User: The target is a bacterial BolA family transcriptional regulator: MESVEEKIAKILRSRFNPVQLVIYDESHMHAGHAGAPSGGESHFRVTIRAQEFSGLNRLERQRAIHEALDELLQGPIHALSITASAPGES

The starting nanobody, numbered sequentially along its chain, is: QVQLVESGGGLVQAGGSLRLSCAASGIISSLYYMGWYRQAPGKERELVAGINLRNGGTYYADSVKGRFTISRDNAKNTVYLQMNSLKPEDTAVYYCAAWERGGARPNYWGQGTQVTVSS

A model of the two together, with the target as the first chain:
């Protein structure tokens, strides 16, 4: 009974121990588009703030997050929008 | 231990193309990603392209998207950076980098190869 959103949250908390993690399921905004599953939970927006991102640029942070979510990105996640920051950034 | 050896840098006119190669050797079974950084004079080193060695997924900085293509030859443990439509602002030292699983920062670096794009 674990949703895709719950799986994302578990993985990102375990990997990055973030000080902020917000996940929005945006699947309803993309219903009817090619590749969108009829059951939802395919399009997510993630806001994450973690110490490990200090000194990394946007692409480096994206790479690390995509690695952590590799399995879900090969399956249920069709699109993932990421806003990643280090503590002390705006 | 992993060693990365770059080749293919040089001088090229704007609009031209170059292909960089990075051969990985050693205990390479631990690698999950490889990529290319560049560092222009007076700027910080930046990741410009990367490839997930497990699934083939590729990543590009916005400044190079559509012009650069990263690829790999699994038989030779080599990644390539095809650089097309080169601009003077692409002038930099290009470094091959490799990540082990779970690392946010590269574990291994090449020595770098100079790319110079003249107008």
């Amino acid at each position: 009974m674990e949703s895709v959103e719950e799986k994302i949250a578990k993985i990102l908390r375990s990997r990055f121990n973030p000080v902020q993690l917000v996940i929005y399921d945006e699947s309803h905004m993309h219903a009817g588009h090619a590749g969108a599953p009829s059951g939802g939970e395919s399009h997510f927006r993630v806001t994450i703030r973690a110490q490990e991102f200090s000194g990394l640029n946007r692409l480096e942070r994206q790479r690390a997050i995509h690695e952590a979510l590799d399995e879900l990105l090969q399956g249920p996640i069709h699109a993932l929008s990421i806003t990643a920051s280090a503590p002390g950034e705006s | 231990q992993v060693q990365l050896v770059e080749s293919g840098g040089g001088l090229v006119q704007a609009g031209g193309s170059l292909r960089l190669s990075c051969a990985a050797s050693g205990i390479i079974s631990s690698l999950y990603y490889m990529g290319w950084y560049r560092q222009a004079p007076g700027k910080e080193r930046e990741l410009v392209a990367g490839i997930n060695l497990r699934n083939g997924g590729t990543y590009y900085a916005d400044s190079v998207k559509g012009r650069f293509t990263i690829s790999r030859d699994n038989a030779k443990n080599t990644v390539y950076l095809q650089m097309n439509s080169l601009k003077p602002e692409d002038t930099a030292v290009y470094y091959c980098a490799a990540w082990e699983r779970g690392g946010a920062r590269p574990n291994y670096w090449g020595q770098g190869t100079q790319v110079t794009v003249s107008s």

All structures and binding effects here are predictions from modelled interfaces, not measurements.

Characterise the effect of Y33->F + W99->K + G103->E on binding to the target.

Model: Strongly unfavourable: predicted binding suffers badly. In the starting design, Y33 in CDR1 and W99 in CDR3 both lie against the target's helical R63, while the backbone of G103 hydrogen-bonds to it. The variant finds no reliable pose. Putting a positive lysine beside that arginine is a plausible cause, but the three mutations cannot be separated. The starting sequence remains the working design.

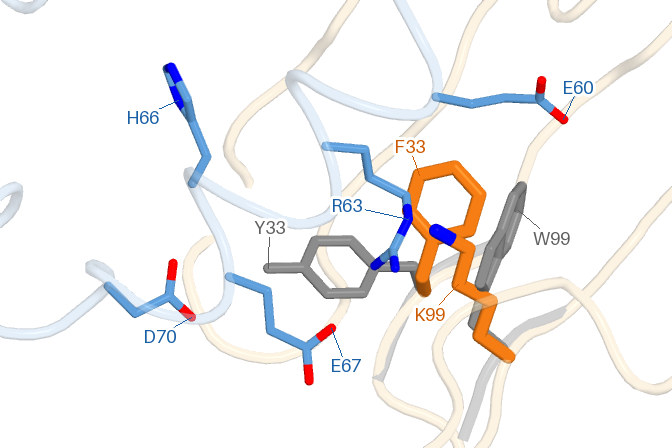
Y33->F and W99->K laid onto the earlier pose near target R63 and E67, with old side chains gray, new ones orange and target residues blue. Dashes in these pictures mark polar contacts in a single prediction; some don't hold up in repeat predictions, and the text doesn't count them.

User: Determine whether binding rises after Y33->F + G102->L.

Model: No, it is predicted to fall sharply. Binder Y33 rests on target R63 and E67, and G102 in CDR3 uses its backbone to hydrogen-bond with target R15 and E67. With both mutated, no dependable pose emerges. Leucine may crowd that close backbone approach, though the loss of the tyrosine hydroxyl could also matter. Neither mutation is kept.

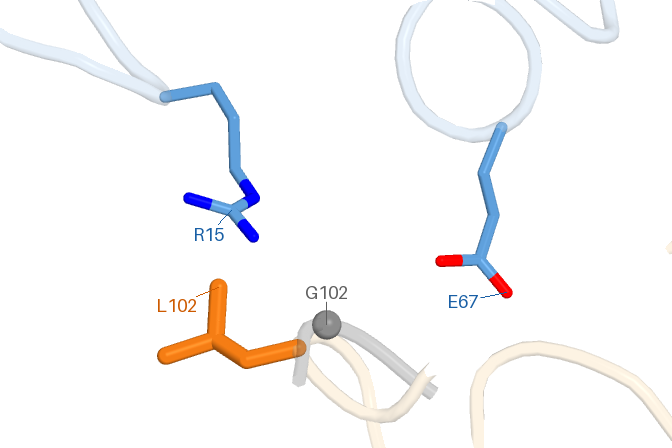
G102->L with target R15 and E67.

User: Does binding to the target get worse or better with A104->I?

Model: Better, most likely. Alanine at this CDR3 position touches target E52. Isoleucine keeps that contact and also reaches L56 in a target loop, so the gain probably comes from a larger hydrophobic side chain meeting a leucine that alanine falls short of. This becomes the working design.

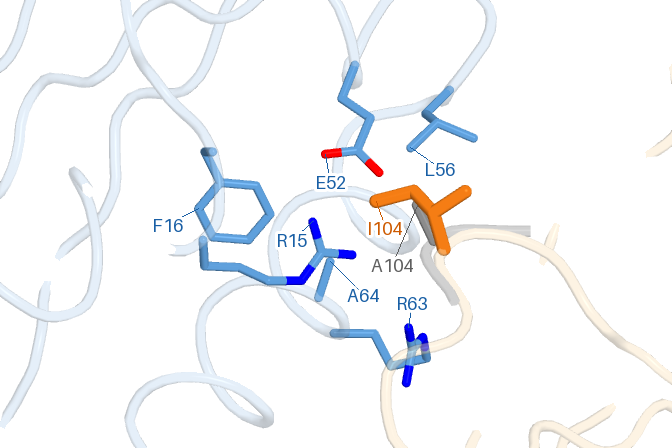
A104->I among target F16, E52, L56 and R63.

User: Would Y33->F + G103->S help or hurt the interaction?

Model: Help, according to the prediction. Binder F33 lies on target R63 as the tyrosine did, and S103 preserves the backbone hydrogen bond to the same arginine. These unchanged contacts do not explain the gain, and neither mutation can claim it alone. Since F33 is acceptable here, suspicion for the earlier losses shifts toward the mutations that accompanied it. Both changes are carried forward.

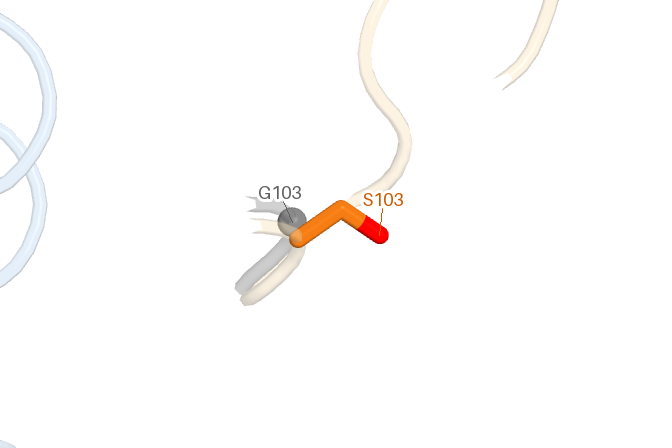
G103->S, with no target residue near enough to be drawn.

User: Tag Y32->P + G102->Y + I104->N as better, worse or a tie.

Model: Worse, and by a wide predicted margin. In the working design, Y32 in CDR1 touches target E67 and hydrogen-bonds to D70, G102 bonds to target R15 and E67, and I104 covers target E52 and L56. The variant has no convincing pose. Proline cannot make the tyrosine's hydrogen bond, a ring at 102 may be too bulky, and asparagine gives up hydrophobic contact. Any of these could contribute, and all are dropped.

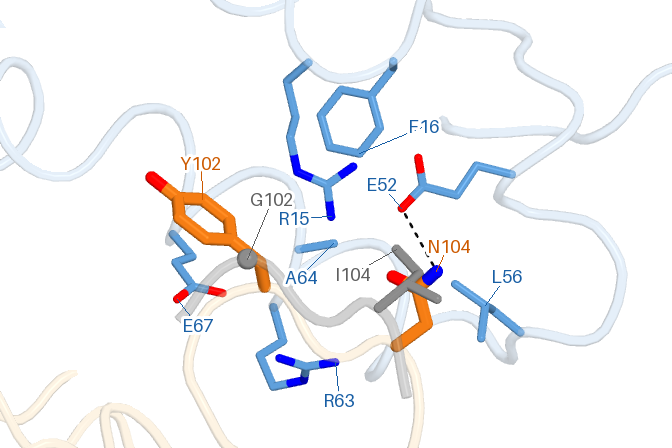
I104->N and G102->Y with target R15, E52, L56 and E67.

User: What effect does F33->R + R101->Y have on binding?

Model: A very unfavourable one, as modelled. Binder F33 sits against target R63, whereas R101 in CDR3 only grazes target E67. No trustworthy pose remains after the change. An arginine at 33 might repel the target's arginine, and tyrosine at 101 removes a positive charge near a glutamate, but their shares are unknown. The working design stands.

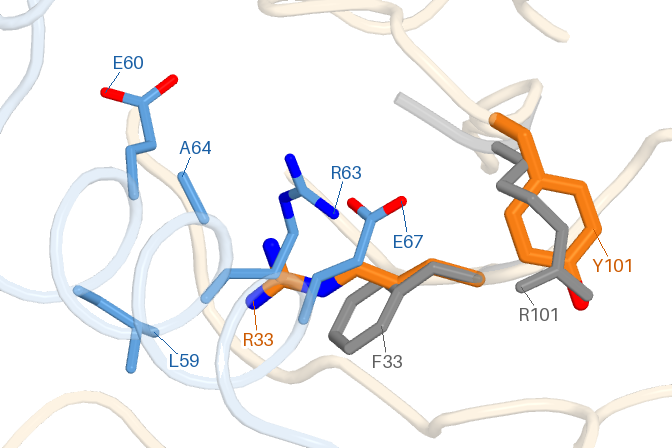
R101->Y and F33->R laid onto the earlier pose, with target E60, R63 and E67.

User: Does binding rise after F33->L + N55->K?

Model: No, the prediction is a steep fall. Leucine still touches target R63. In CDR2, K55 keeps the asparagine's contact with target Q74 but loses its hydrogen bond to D70, and forms no salt bridge in its place. Binder Y59 also loses its hydrogen bond to target H66 while gaining contact with R63. The lost bonds may matter, as may the missing flat ring against the arginine. The pair is set aside.

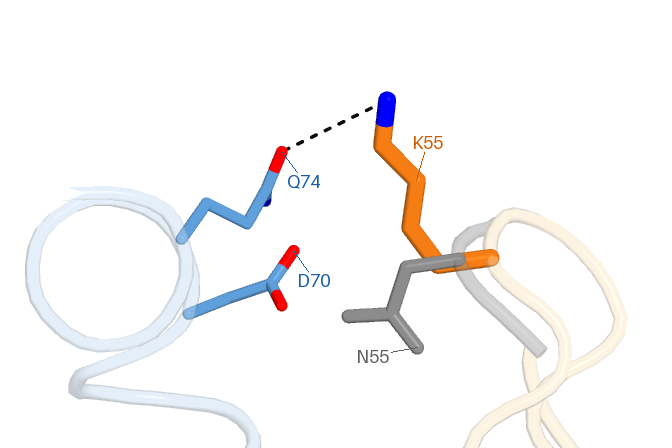
N55->K with target D70 and Q74.

User: Is binding worse or better with Y32->N + G57->Y + E100->Y?

Model: Most likely better. Binder N32 hydrogen-bonds to target E67, replacing the tyrosine's contacts with E67 and D70. In CDR2, where G57 had no lasting contact, Y57 hydrogen-bonds to the backbone of target L73. Y100 in CDR3 only brushes E67, as the glutamate did.

The unmutated binder R101 now lies along target E67, hydrogen-bonds to its backbone and forms a salt bridge with D70, while binder N55 gives up its bond to D70. A smaller residue at 32 may make room for the arginine, and removing E100's charge may suit this acidic patch, though no single mutation is isolated. All three enter the working design.

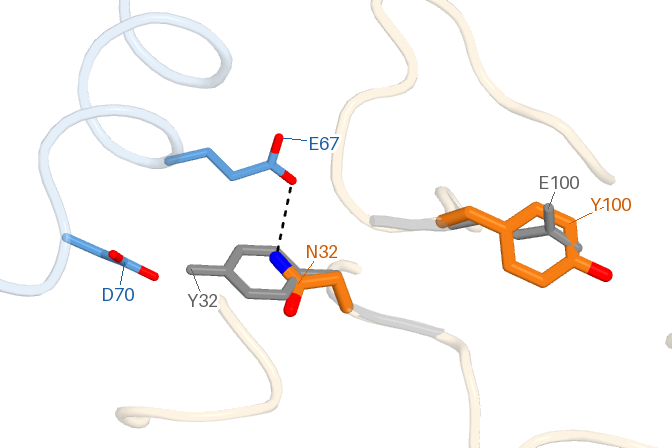
Y32->N and E100->Y with target E67 and D70.

User: Would Y57->F help or hurt?

Model: Neither, really: predicted binding is about the same. Phenylalanine cannot hydrogen-bond to the backbone of target L73, but it rests against that residue instead. The hydroxyl therefore seems dispensable when a ring supplies hydrophobic contact. The working design keeps Y57.

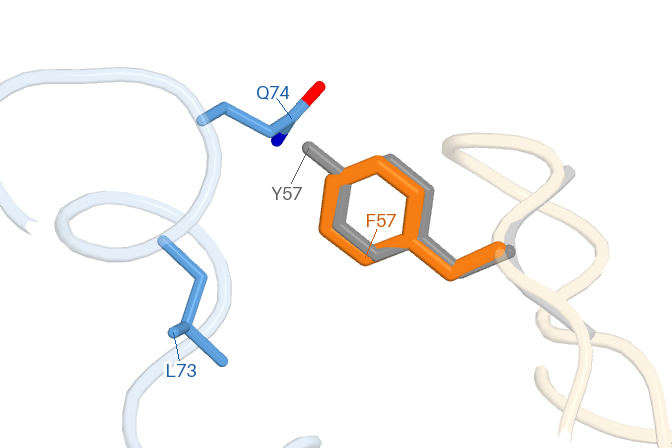
Y57->F with target L73 and Q74.

User: Better, worse or a tie for F33->Y + S103->W?

Model: Worse, by the prediction. Binder Y33 touches target E67 as well as R63, and W103 retains the backbone hydrogen bond to R63. Binder I104 gains contact with target F53 and A64, while binder N55 comes away from Q74. The contacts give no clear reason for the decline, and the added ones do not bring a better result. F33 and S103 stay.

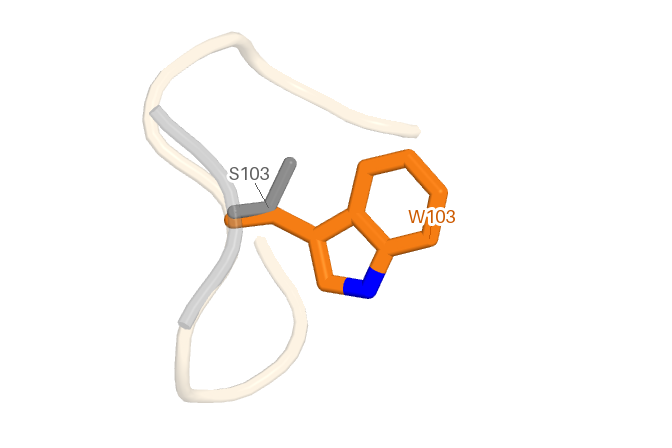
S103->W, with no target residue close enough to appear.

User: Characterise the effect of R105->E.

Model: Highly unfavourable: binding is expected to drop a long way. R105 in CDR3 hydrogen-bonds to the backbone of target S54 and lies against L56 in the same loop. Glutamate holds no steady contact, the pose shifts, and binder R101 loses its bond to the backbone of target E67. Arginine's reach and ability to donate hydrogen bonds probably suit this loop, while a negative charge may be unwelcome near target E52. R105 is retained.

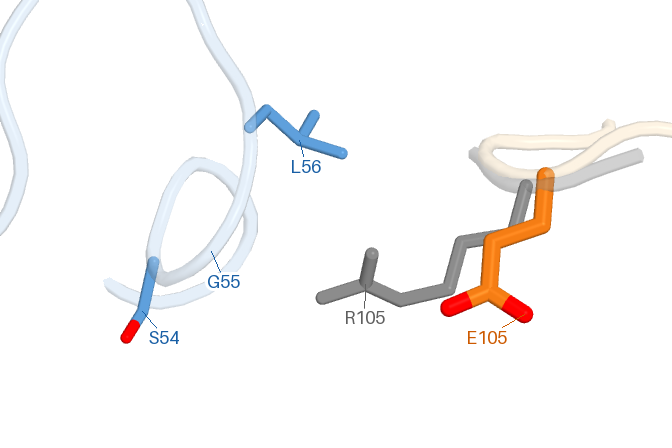
R105->E with target S54, G55 and L56.

User: Determine whether binding rises after F33->L + Y57->D.

Model: No, it falls heavily in the model. The variant removes the binder rings that meet target R63 and L73, and it settles into no reliable pose. Aspartate is a poor match for a leucine and brings negative charge toward the region of target D70. Both variants containing L33 fare badly, but each carries another mutation, so the case against leucine is only suggestive. Neither change is adopted.

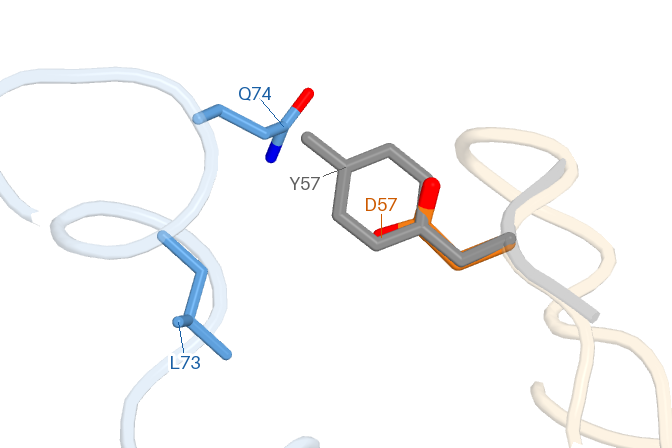
Y57->D laid onto the earlier pose beside target L73 and Q74.

User: Does binding get worse or better with N55->D + S103->D?

Model: Much worse, most likely. Binder N55 touches target Q74 and the backbone of S103 bonds to target R63, but neither aspartate maintains a contact. The pose moves, binder R101 loses its bond to the backbone of target E67, and binder R105 leaves target L56. Added negative charge may be poorly tolerated on a face that carries E52, E67 and D70, although either mutation could be responsible. The working design is unchanged.

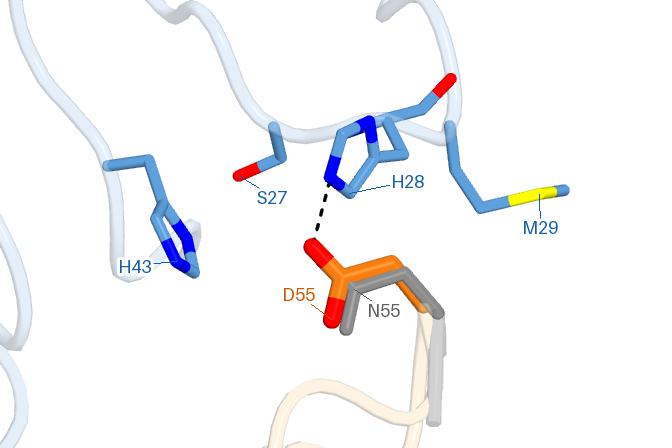
N55->D with the old binder laid onto the new pose, near target S27, H28, M29 and H43.

User: Would Y59->W help or hurt the interaction?

Model: It is predicted to hurt. Y59 in CDR2 lies against target Q62 and H66 and hydrogen-bonds to the histidine. Tryptophan touches target L59 and H66 but makes no such bond, and binder R101 loses its bond to the backbone of target E67. The larger ring may seat the nanobody less well along the helix. Y59 stays.

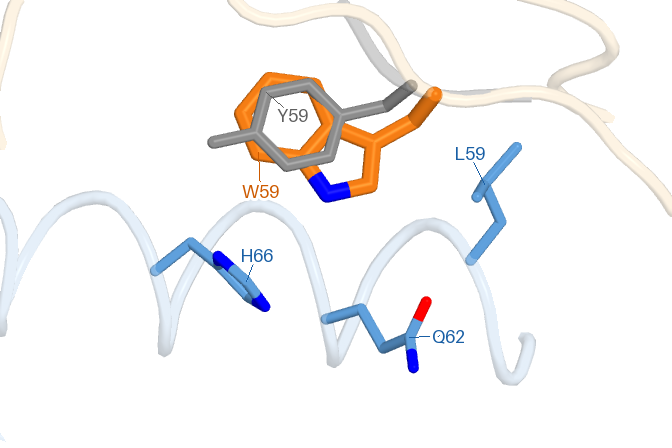
Y59->W with target L59, Q62 and H66.

User: Tag F33->Y + Y59->G + S103->Y as better, worse or a tie.

Model: A tie, near enough, in predicted binding. Binder Y33 keeps the contact with target R63, and Y103 keeps the backbone bond to it. G59 gives up target Q62 and H66 and only skims L59, while binder R105 loses contact with target L56.

The contacts do not explain why these losses cost so little. Either the other mutations compensate or Y59 is not essential, which would make tryptophan's trouble more a matter of bulk than of a missing hydrogen bond. The variant is not carried forward.

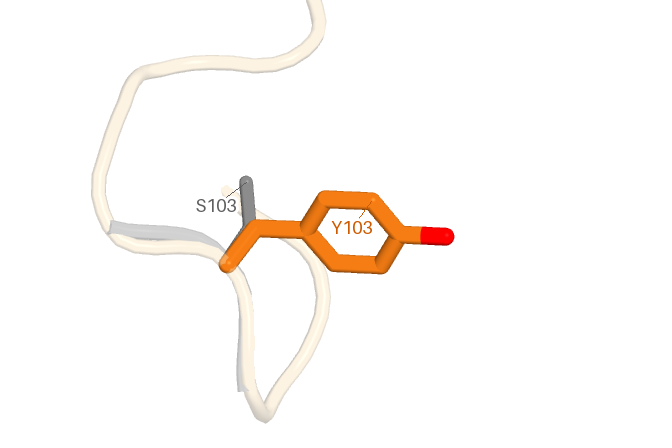
S103->Y, with no target residue within drawing range.

User: What is the effect of G102->N on binding?

Model: Neutral: predicted binding is essentially unaltered. Asparagine preserves the binder's backbone hydrogen bonds to target R15 and E67, so glycine is not required. The position may accept a modest polar side chain more readily than leucine or tyrosine, though those appear only alongside other mutations. The working design keeps G102.

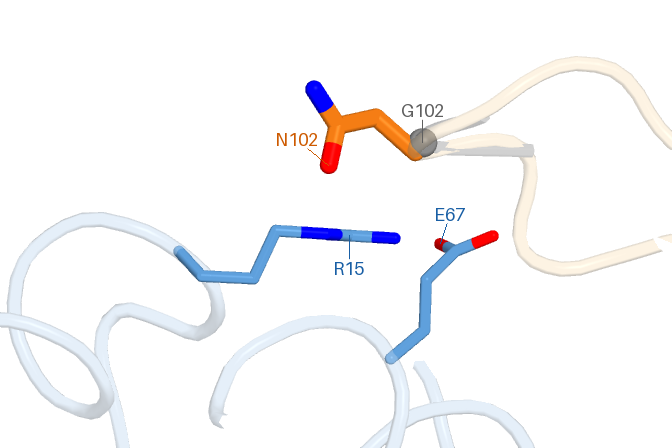
G102->N with target R15 and E67.

User: Which design comes out best overall?

Model: The working design, which carries Y32->N + Y33->F + G57->Y + E100->Y + G103->S + A104->I. It is predicted to bind far better than the start, with a confidently modelled interface.

Its sequence is: QVQLVESGGGLVQAGGSLRLSCAASGIISSLNFMGWYRQAPGKERELVAGINLRNGYTYYADSVKGRFTISRDNAKNTVYLQMNSLKPEDTAVYYCAAWYRGSIRPNYWGQGTQVTVSS

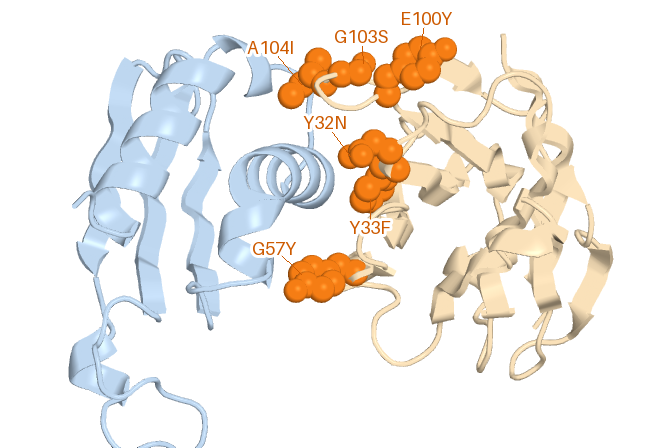
The whole final complex, with the target pale blue, the binder pale orange and side chains that differ from the start as orange spheres.

User: What does this target want from a binder?

Model: The predictions favor aromatic rings around target R63, supplied by binder F33 and W99, although tyrosine is also workable at 33. They favor hydrophobic I104 against target E52 and L56, with R105 bonding to the neighbouring loop. Binder 102 and 103 bond through their backbones to target R15, E67 and R63. Glycine or asparagine serves at 102, and serine is in the best design at 103, where tyrosine may also fit.

At target E67 and D70, the favored design offers hydrogen-bond donors and positive charge through N32 and R101. Near target L73, either tyrosine or phenylalanine serves at binder 57. Binder N55 meets target Q74, and Y59 meets H66 but may be replaceable. The framework contributes Y37 against target E60, L47 against L59 and E60, and a salt bridge from D62 to R58, none of them tested by mutation.

The clearest things to avoid are glutamate at binder 105 and tryptophan at 59. With less certainty, since they come in combinations, the predictions also disfavor acidic residues at 55, 57 and 103, non-aromatic residues at 33, lysine at 55 or 99, and bulky hydrophobic side chains at 102.